Student: How does a nanobody grip a surface of aromatic rings, where flat, greasy side chains alternate with small polar groups that need hydrogen-bond partners? That is the problem on this RcnB family protein from Sphingomonas rhizophila.

The target: MSRVFRETRRDMTVRDRWNSDWRNDRRYDWRRYRDYNRSLFYLGSYYDPFGYGYNRFQIGWSLWPSYYGQNYWINDPWQYRLPPAYGPYRWVRYWDDALLVNVYTGEVVDVLYSFFW

The starting nanobody: EVQLVESGGGLVQPGGSLRLSCAASGRTISTYNVGWFRQAPGQEREFVALISRSGYKTDYSDSAKGRFTISRDNAKNTVYLQMNSLKPEDTGVYFCAAGRDPSLHFAYWGQGTQVTVSS

Computed backbone of the complex, before any changes:
Amino acid sequence: MSRVFRETRRDMTVRDRWNSDWRNDRRYDWRRYRDYNRSLFYLGSYYDPFGYGYNRFQIGWSLWPSYYGQNYWINDPWQYRLPPAYGPYRWVRYWDDALLVNVYTGEVVDVLYSFFW
Amino acid sequence: EVQLVESGGGLVQPGGSLRLSCAASGRTISTYNVGWFRQAPGQEREFVALISRSGYKTDYSDSAKGRFTISRDNAKNTVYLQMNSLKPEDTGVYFCAAGRDPSLHFAYWGQGTQVTVSS
């Protein structure tokens, strides 16, 4: 069941939930965009907040809070042709992955592995 | 494998303090990330605090920040949770858990210790 903290829990409706339908929207054709904009996706070094190596985080996992601290946010998802995050969600960088994380629970609700170079 | 035993729970009045201990055996706790979780009756188990295996880094739930402090004593093979300014909503069974992955998917769990905050 949800790991949502009780006093910050909000009433979530079906229309508040994240879904992957954006992947069918041609505005967010990031694979083609990346092929024509390769240098944009070459990021600098990633510094793990705990000094750990890469772990392949999966949808449904809950991250430790420091992994989705503001220093790791992708502030302009459109720059990479990702959809805007809405409600409790934020796109974050994790090594070369882009993760969509619920910042109230830490839950990973979408992931693009090896998104960056 | 590592075995974990929690202790230090009890009955306390609101505003009071408790120190929980998570004693490890079988393996040294120094190679594990350790977390504290709590579960009230009828509720999901919820994250409270964690300390990395290096001991340099901690994270807390929003409810724990500023009131609770996690620490480790590798020489005693023990992790502590100091809980101050306790509230009735802190009532529940507190579990320690250990794992090597940097996620809330911990492999090893203790049996829990009861904390009750009531007047």

Tutor: The site is mostly loop, including target Phe50, Tyr52, Phe57, Trp61, Ser62 and Trp64, with a helical stretch from Pro65 to Tyr67. Numbering is sequential along each chain, not by an antibody scheme. Every structure and effect on binding we discuss is computed, not measured. Each round is compared with the baseline, the best design so far.

Student: What does asparagine in place of the binder's His105, in CDR3, do?

Tutor: The predicted effect is positive, and it enters the baseline. Histidine rests against target Trp61, while asparagine hydrogen-bonds to the backbone of target Ser62. The small amide probably suits that exposed stretch of main chain.

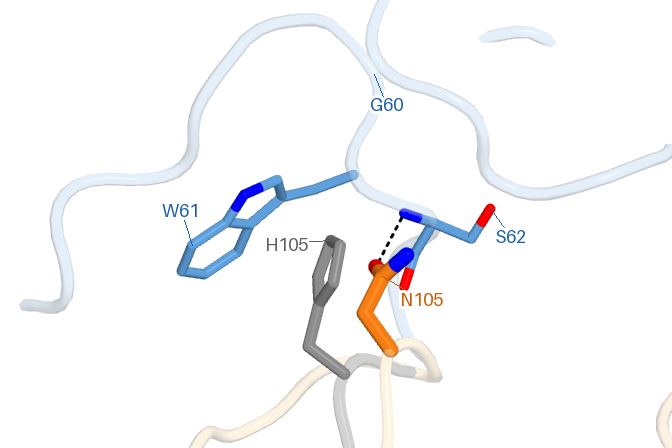
Asparagine in place of His105 near target Gly60, Trp61 and Ser62, with the old side chain gray, the new one orange and the target blue. Each close-up shows one of several predicted models, with close polar atoms joined by dashes; the discussion ignores those that don't recur across predictions.

Student: What about tryptophan in place of Arg53 and isoleucine in place of Ser54 in the binder's CDR2, with glycine in place of Pro102 in CDR3?

Tutor: Predicted binding is weaker, and the variant has no reliable placement. In the baseline, Arg53 contacts target Tyr52, Ser54 grazes target Phe50 and Tyr52, and Pro102 nestles among target Tyr52, Asn55, Phe57, Trp64 and Tyr67. Losing proline's rigid ring could be costly, but no single change can take the blame.

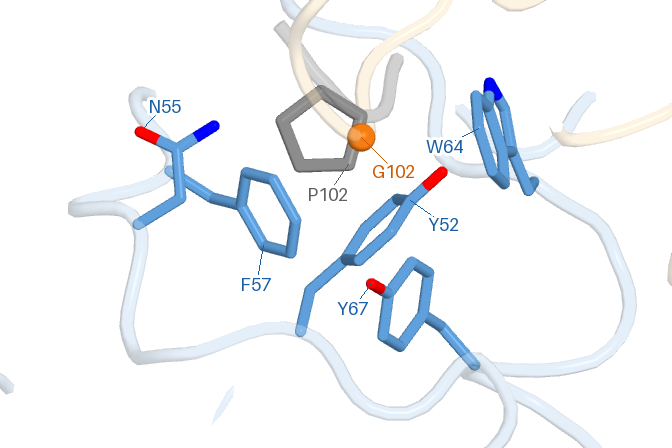
Glycine in place of Pro102, with target Tyr52, Asn55, Phe57, Trp64 and Tyr67.

Student: And tryptophan in place of the binder's Leu104, in CDR3?

Tutor: That is predicted to diminish binding greatly. Leucine lies against target Ser62 and Trp64, and its backbone hydrogen-bonds to that of Ser62. With tryptophan the docking becomes uncertain, perhaps because the large indole cannot fit while the backbones stay paired.

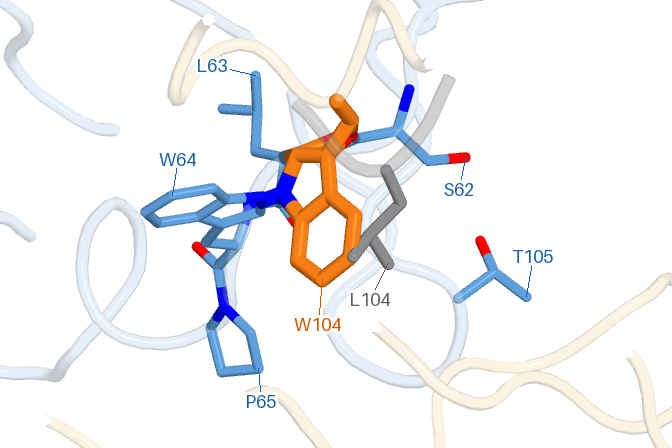
Tryptophan in place of Leu104, with target Ser62, Leu63, Trp64 and Pro65.

Student: Suppose we put aspartate in place of the binder's new Asn105.

Tutor: The predicted effect is negative, so asparagine stays. The bond to target Ser62's backbone disappears, and binder Asp101 loses touch with target Trp61. Aspartate has nearly the same shape but cannot donate a hydrogen bond, which may be what this spot needs.

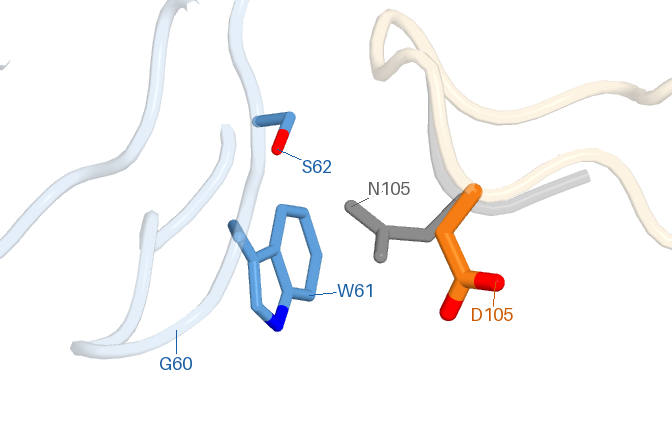
Aspartate in place of Asn105, with target Gly60, Trp61 and Ser62.

Student: How does serine in place of the binder's Arg53 fare?

Tutor: It gives weaker predicted binding and no dependable pose. Arginine leans on target Tyr52 and hydrogen-bonds to it through its own backbone. Serine has the same backbone, so the long side chain may matter, though the contacts don't settle why.

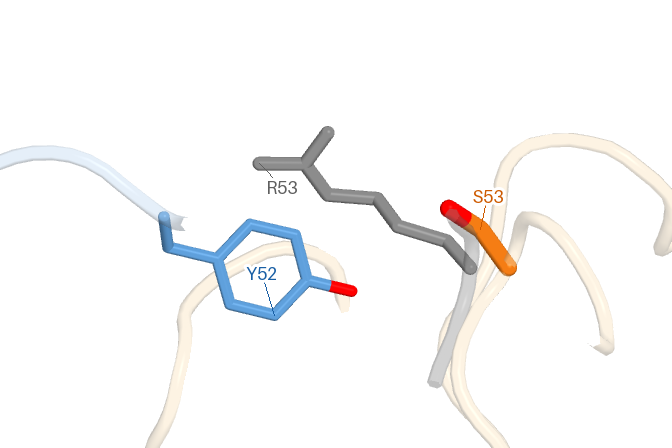
Serine in place of Arg53, beside target Tyr52.

Student: What happens with threonine in place of the binder's Asp59, in CDR2?

Tutor: Predicted binding is much weaker, and the complex cannot be placed with confidence. Aspartate touches target Phe50 and Pro65 and hydrogen-bonds to both the side chain and backbone of target Ser66. A carboxylate suits the start of a helix, where backbone NH groups are exposed. Threonine, shorter and neutral, probably cannot reproduce that.

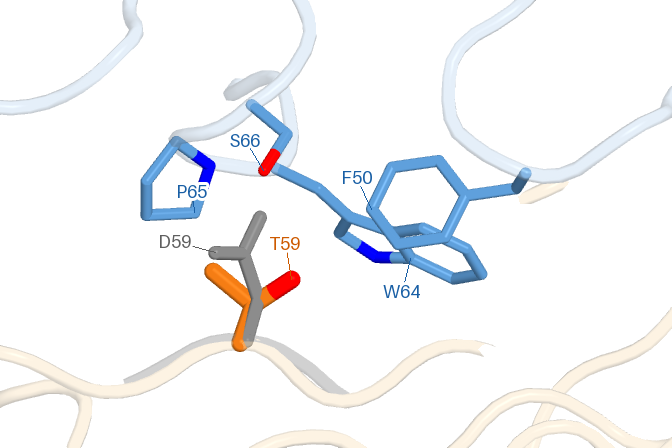
Threonine in place of Asp59, laid onto the earlier design's pose, with target Phe50, Trp64, Pro65 and Ser66.

Student: And glutamine in place of the binder's Leu104?

Tutor: The predicted effect is strongly negative, with no trustworthy pose. Glutamine is near leucine in size, so bulk is unlikely to be the whole story. Its polar tip may be a poor substitute for hydrocarbon against target Trp64.

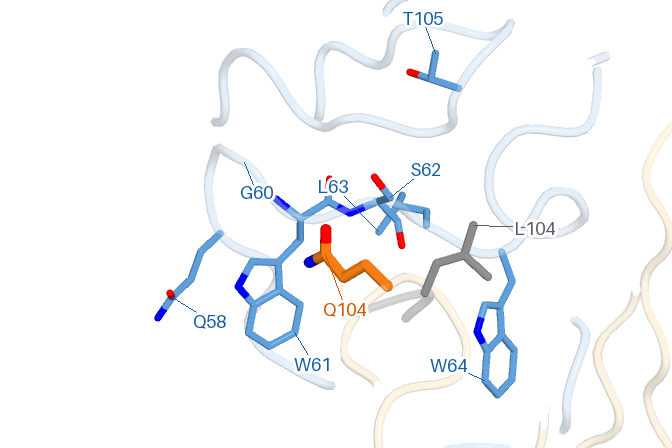
Glutamine in place of Leu104, laid onto the earlier design's pose, with target Trp61, Ser62, Leu63 and Trp64.

Student: What about tyrosine in place of the binder's Lys57, in CDR2?

Tutor: It is predicted to diminish binding. Lysine touches target Phe50; tyrosine reaches Trp64 too, but the pose shifts. Binder Pro102 gains a backbone bond to target Trp64, and binder Asn105 meets target Trp61. Meanwhile, binder Asn33 and Arg53 lose their hydrogen bonds to target Tyr52, and framework Phe47 leaves target Pro65. The gains apparently don't cover the losses.

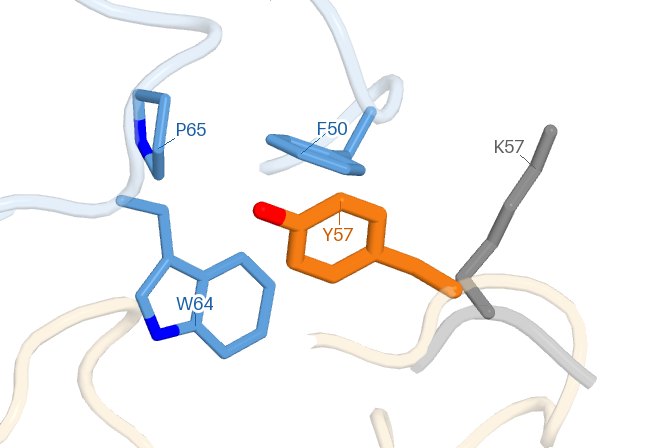
Tyrosine in place of Lys57, with the old binder laid onto the new pose, near target Phe50, Trp64 and Pro65.

Student: How about serine in place of the binder's Leu104?

Tutor: Predicted binding is far weaker, and the placement is unresolved. Serine probably leaves empty much of the space leucine fills against target Ser62 and Trp64.

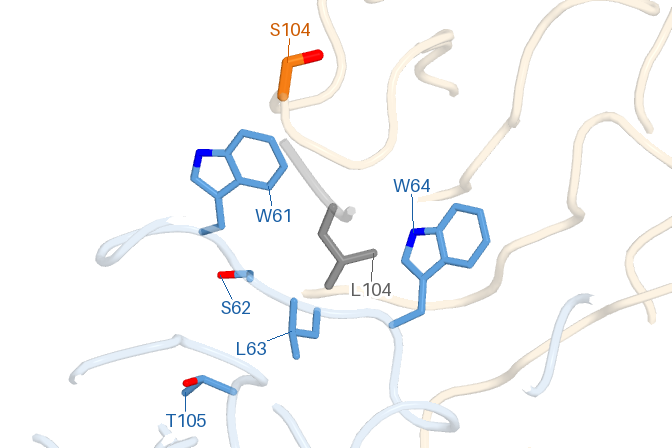
Serine in place of Leu104, laid onto the earlier design's pose, with target Trp61, Ser62, Leu63 and Trp64.

Student: And phenylalanine in place of that same Leu104?

Tutor: This is predicted to diminish binding sharply, again without a credible pose. Hydrophobicity alone seems insufficient. Taken together, the variants suggest that the space beside target Trp64 favors leucine's branched, nonpolar shape.

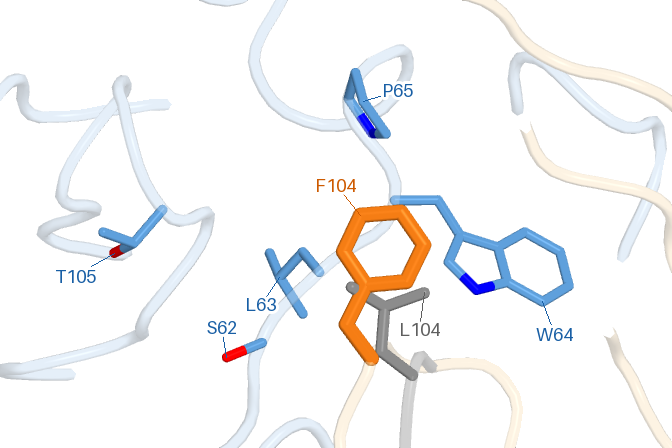
Phenylalanine in place of Leu104, with target Ser62, Leu63, Trp64 and Pro65.

Student: What does threonine in place of the binder's Ser52, in CDR2, do?

Tutor: It is predicted to boost binding and joins the baseline. Serine only brushes target Tyr52 and Trp64, whereas threonine sits against both and against target Phe50. Its extra methyl plausibly fills a gap among the rings. Binder Arg53 loses its contacts with target Tyr52, so those appear dispensable here.

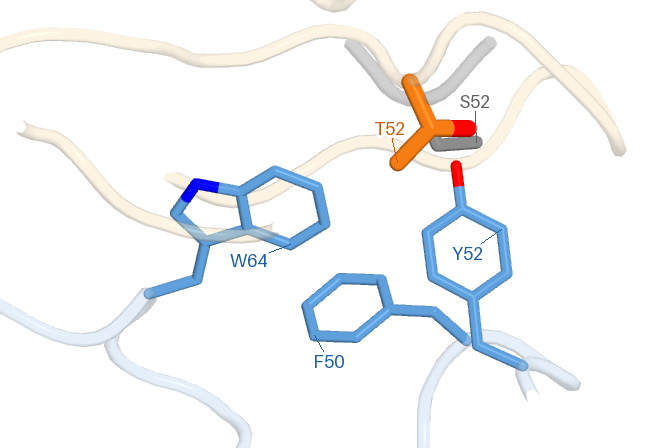
Threonine in place of Ser52, among target Phe50, Tyr52 and Trp64.

Student: What if the binder takes glycine in place of Tyr56, isoleucine in place of Lys57 and arginine in place of Asp101?

Tutor: Predicted binding is stronger, and all three carry forward. In CDR2, position 56 has no persistent target contact either way, and isoleucine keeps lysine's contact with target Phe50. In CDR3, arginine touches target Trp61 as aspartate does, while binder Ser103 loses contact with that ring. Isoleucine's hydrocarbon and arginine's flat cation can both suit aromatic partners, but the contacts don't explain the gain or single out a change.

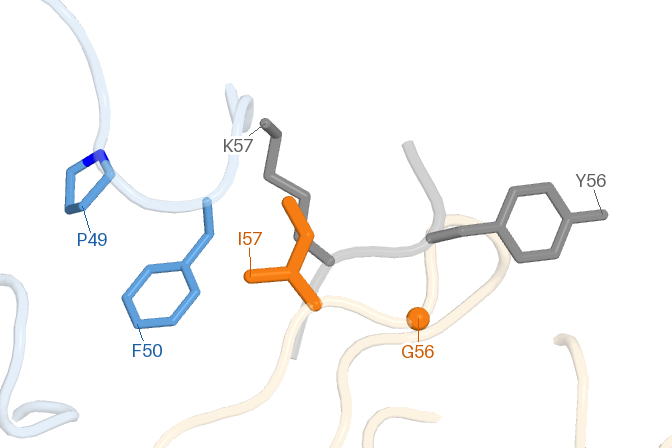
Isoleucine in place of Lys57 and glycine in place of Tyr56, near target Pro49 and Phe50.

Student: And asparagine in place of the binder's Ser103, in CDR3?

Tutor: The predicted effect is positive, making this the baseline. Asparagine keeps the backbone hydrogen bond to target Trp64 and adds contact with target Trp61, perhaps through its longer reach. Binder Pro102 gains Trp61 and gives up target Tyr67, while binder Ser54 replaces Thr52 against target Tyr52.

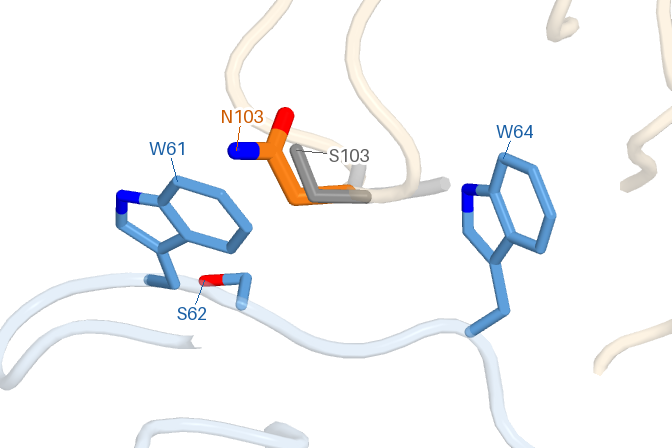
Asparagine in place of Ser103, with target Trp61, Ser62 and Trp64.

Student: What about phenylalanine in place of the binder's Leu50, in CDR2?

Tutor: Predicted binding is much weaker. Leucine rests on target Trp64, and the new ring touches target Phe50 as well. However, binder Thr52 and Asp59 lose target Phe50, and binder Ser54 loses target Tyr52. The ring seems to crowd its neighbors out.

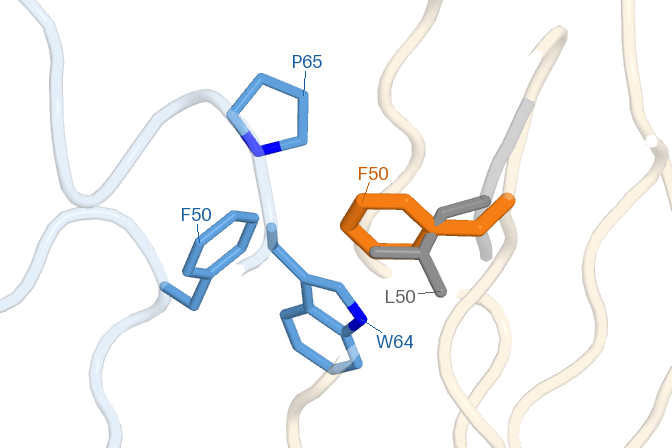
Phenylalanine in place of Leu50, with target Phe50, Trp64 and Pro65.

Student: How does tryptophan in place of the binder's Leu104 fare on this baseline?

Tutor: The predicted effect is again strongly negative, with the docking left in doubt. Leucine now touches target Leu63 as well as Ser62 and Trp64, and the intervening changes apparently make no room for an indole.

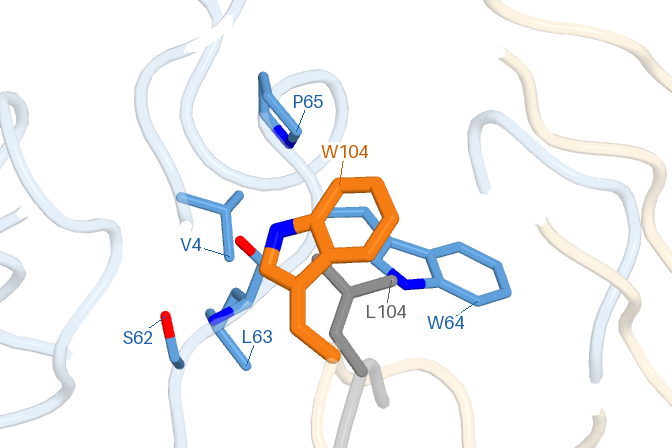
Tryptophan in place of Leu104, with target Val4, Ser62, Leu63, Trp64 and Pro65.

Student: And aspartate in place of the binder's Asn103?

Tutor: That is predicted to diminish binding. The residue keeps its contact with target Trp61 and its backbone bond to target Trp64. But binder Pro102 loses Trp61, and binder Asn105 loses its bond to target Ser62. A negative charge here may unsettle the surrounding loop.

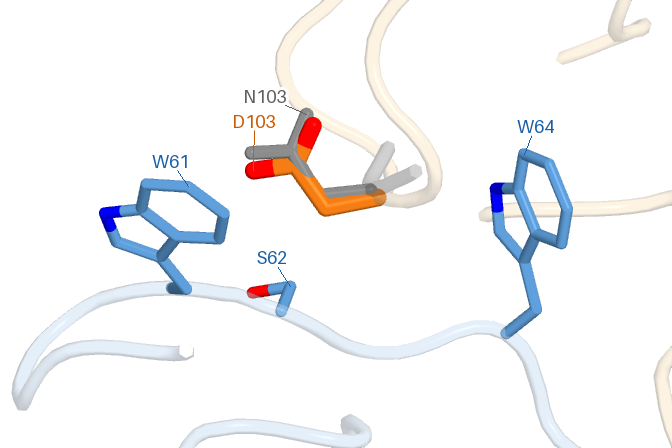
Aspartate in place of Asn103, with target Trp61, Ser62 and Trp64.

Student: What happens with tyrosine in place of the binder's Leu50?

Tutor: Predicted binding is far weaker, and no pose is convincing. Like phenylalanine, tyrosine may be too bulky for leucine's seat on target Trp64, and it brings a hydroxyl to accommodate.

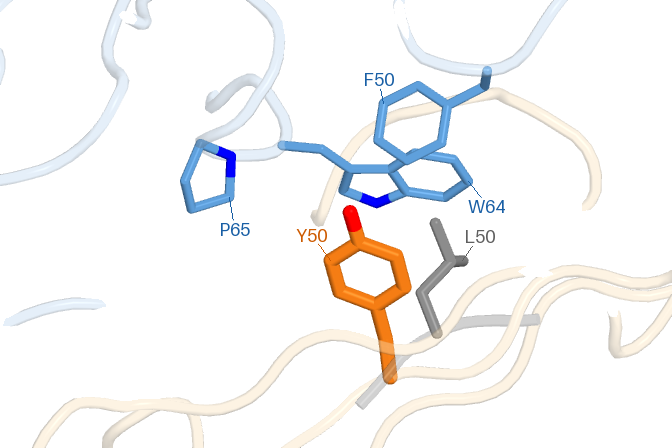
Tyrosine in place of Leu50, with target Phe50, Trp64 and Pro65.

Student: And glutamine in place of that Leu50?

Tutor: It is predicted to diminish binding greatly, also without a reliable placement. Since both rings and a polar side chain fare poorly, the contact with target Trp64 probably calls for something compact and nonpolar.

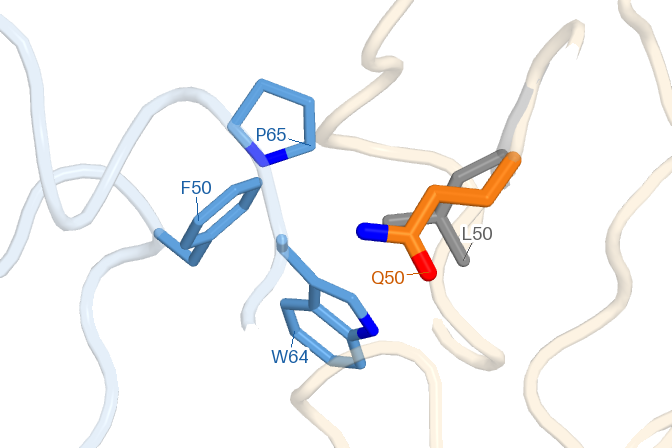
Glutamine in place of Leu50, laid onto the earlier design's pose, with target Phe50, Trp64 and Pro65.

Student: Which design comes out best overall?

Tutor: The baseline that carries Thr52, Gly56, Ile57, Arg101, Asn103 and Asn105. Its predicted binding is much stronger than the starting nanobody's, and its interface is modelled with confidence.

Its sequence: EVQLVESGGGLVQPGGSLRLSCAASGRTISTYNVGWFRQAPGQEREFVALITRSGGITDYSDSAKGRFTISRDNAKNTVYLQMNSLKPEDTGVYFCAAGRRPNLNFAYWGQGTQVTVSS

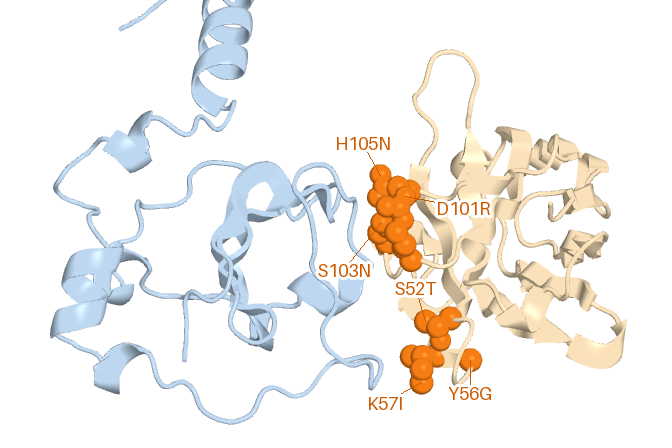
The whole final complex, with the target pale blue, the binder pale orange and side chains that differ from the start as orange spheres.

Student: So what does this target want from a binder?

Tutor: The predictions favor compact side chains fitted between its rings. Binder Leu50 and Leu104 contact target Trp64, and neither tolerates any replacement tried. Binder Thr52 adds a small, branched contact with target Phe50 and Trp64. Binder Pro102 sits in the aromatic cluster, though it is never changed alone, and Ile57 and Arg101 are supported only as part of a combination.

Among polar groups, the predictions favor binder Asp59 at target Ser66, and neutral amides at binder 103 and 105 beside target Trp61 and Ser62, with the CDR3 backbone bonded to target Ser62 and Trp64. They disfavor aromatic rings at binder 50, 57 and 104, polar replacements for either leucine, aspartate at 103 or 105, serine at 53 and threonine at 59. On this surface, an added contact seems to help only when the surrounding fit largely survives.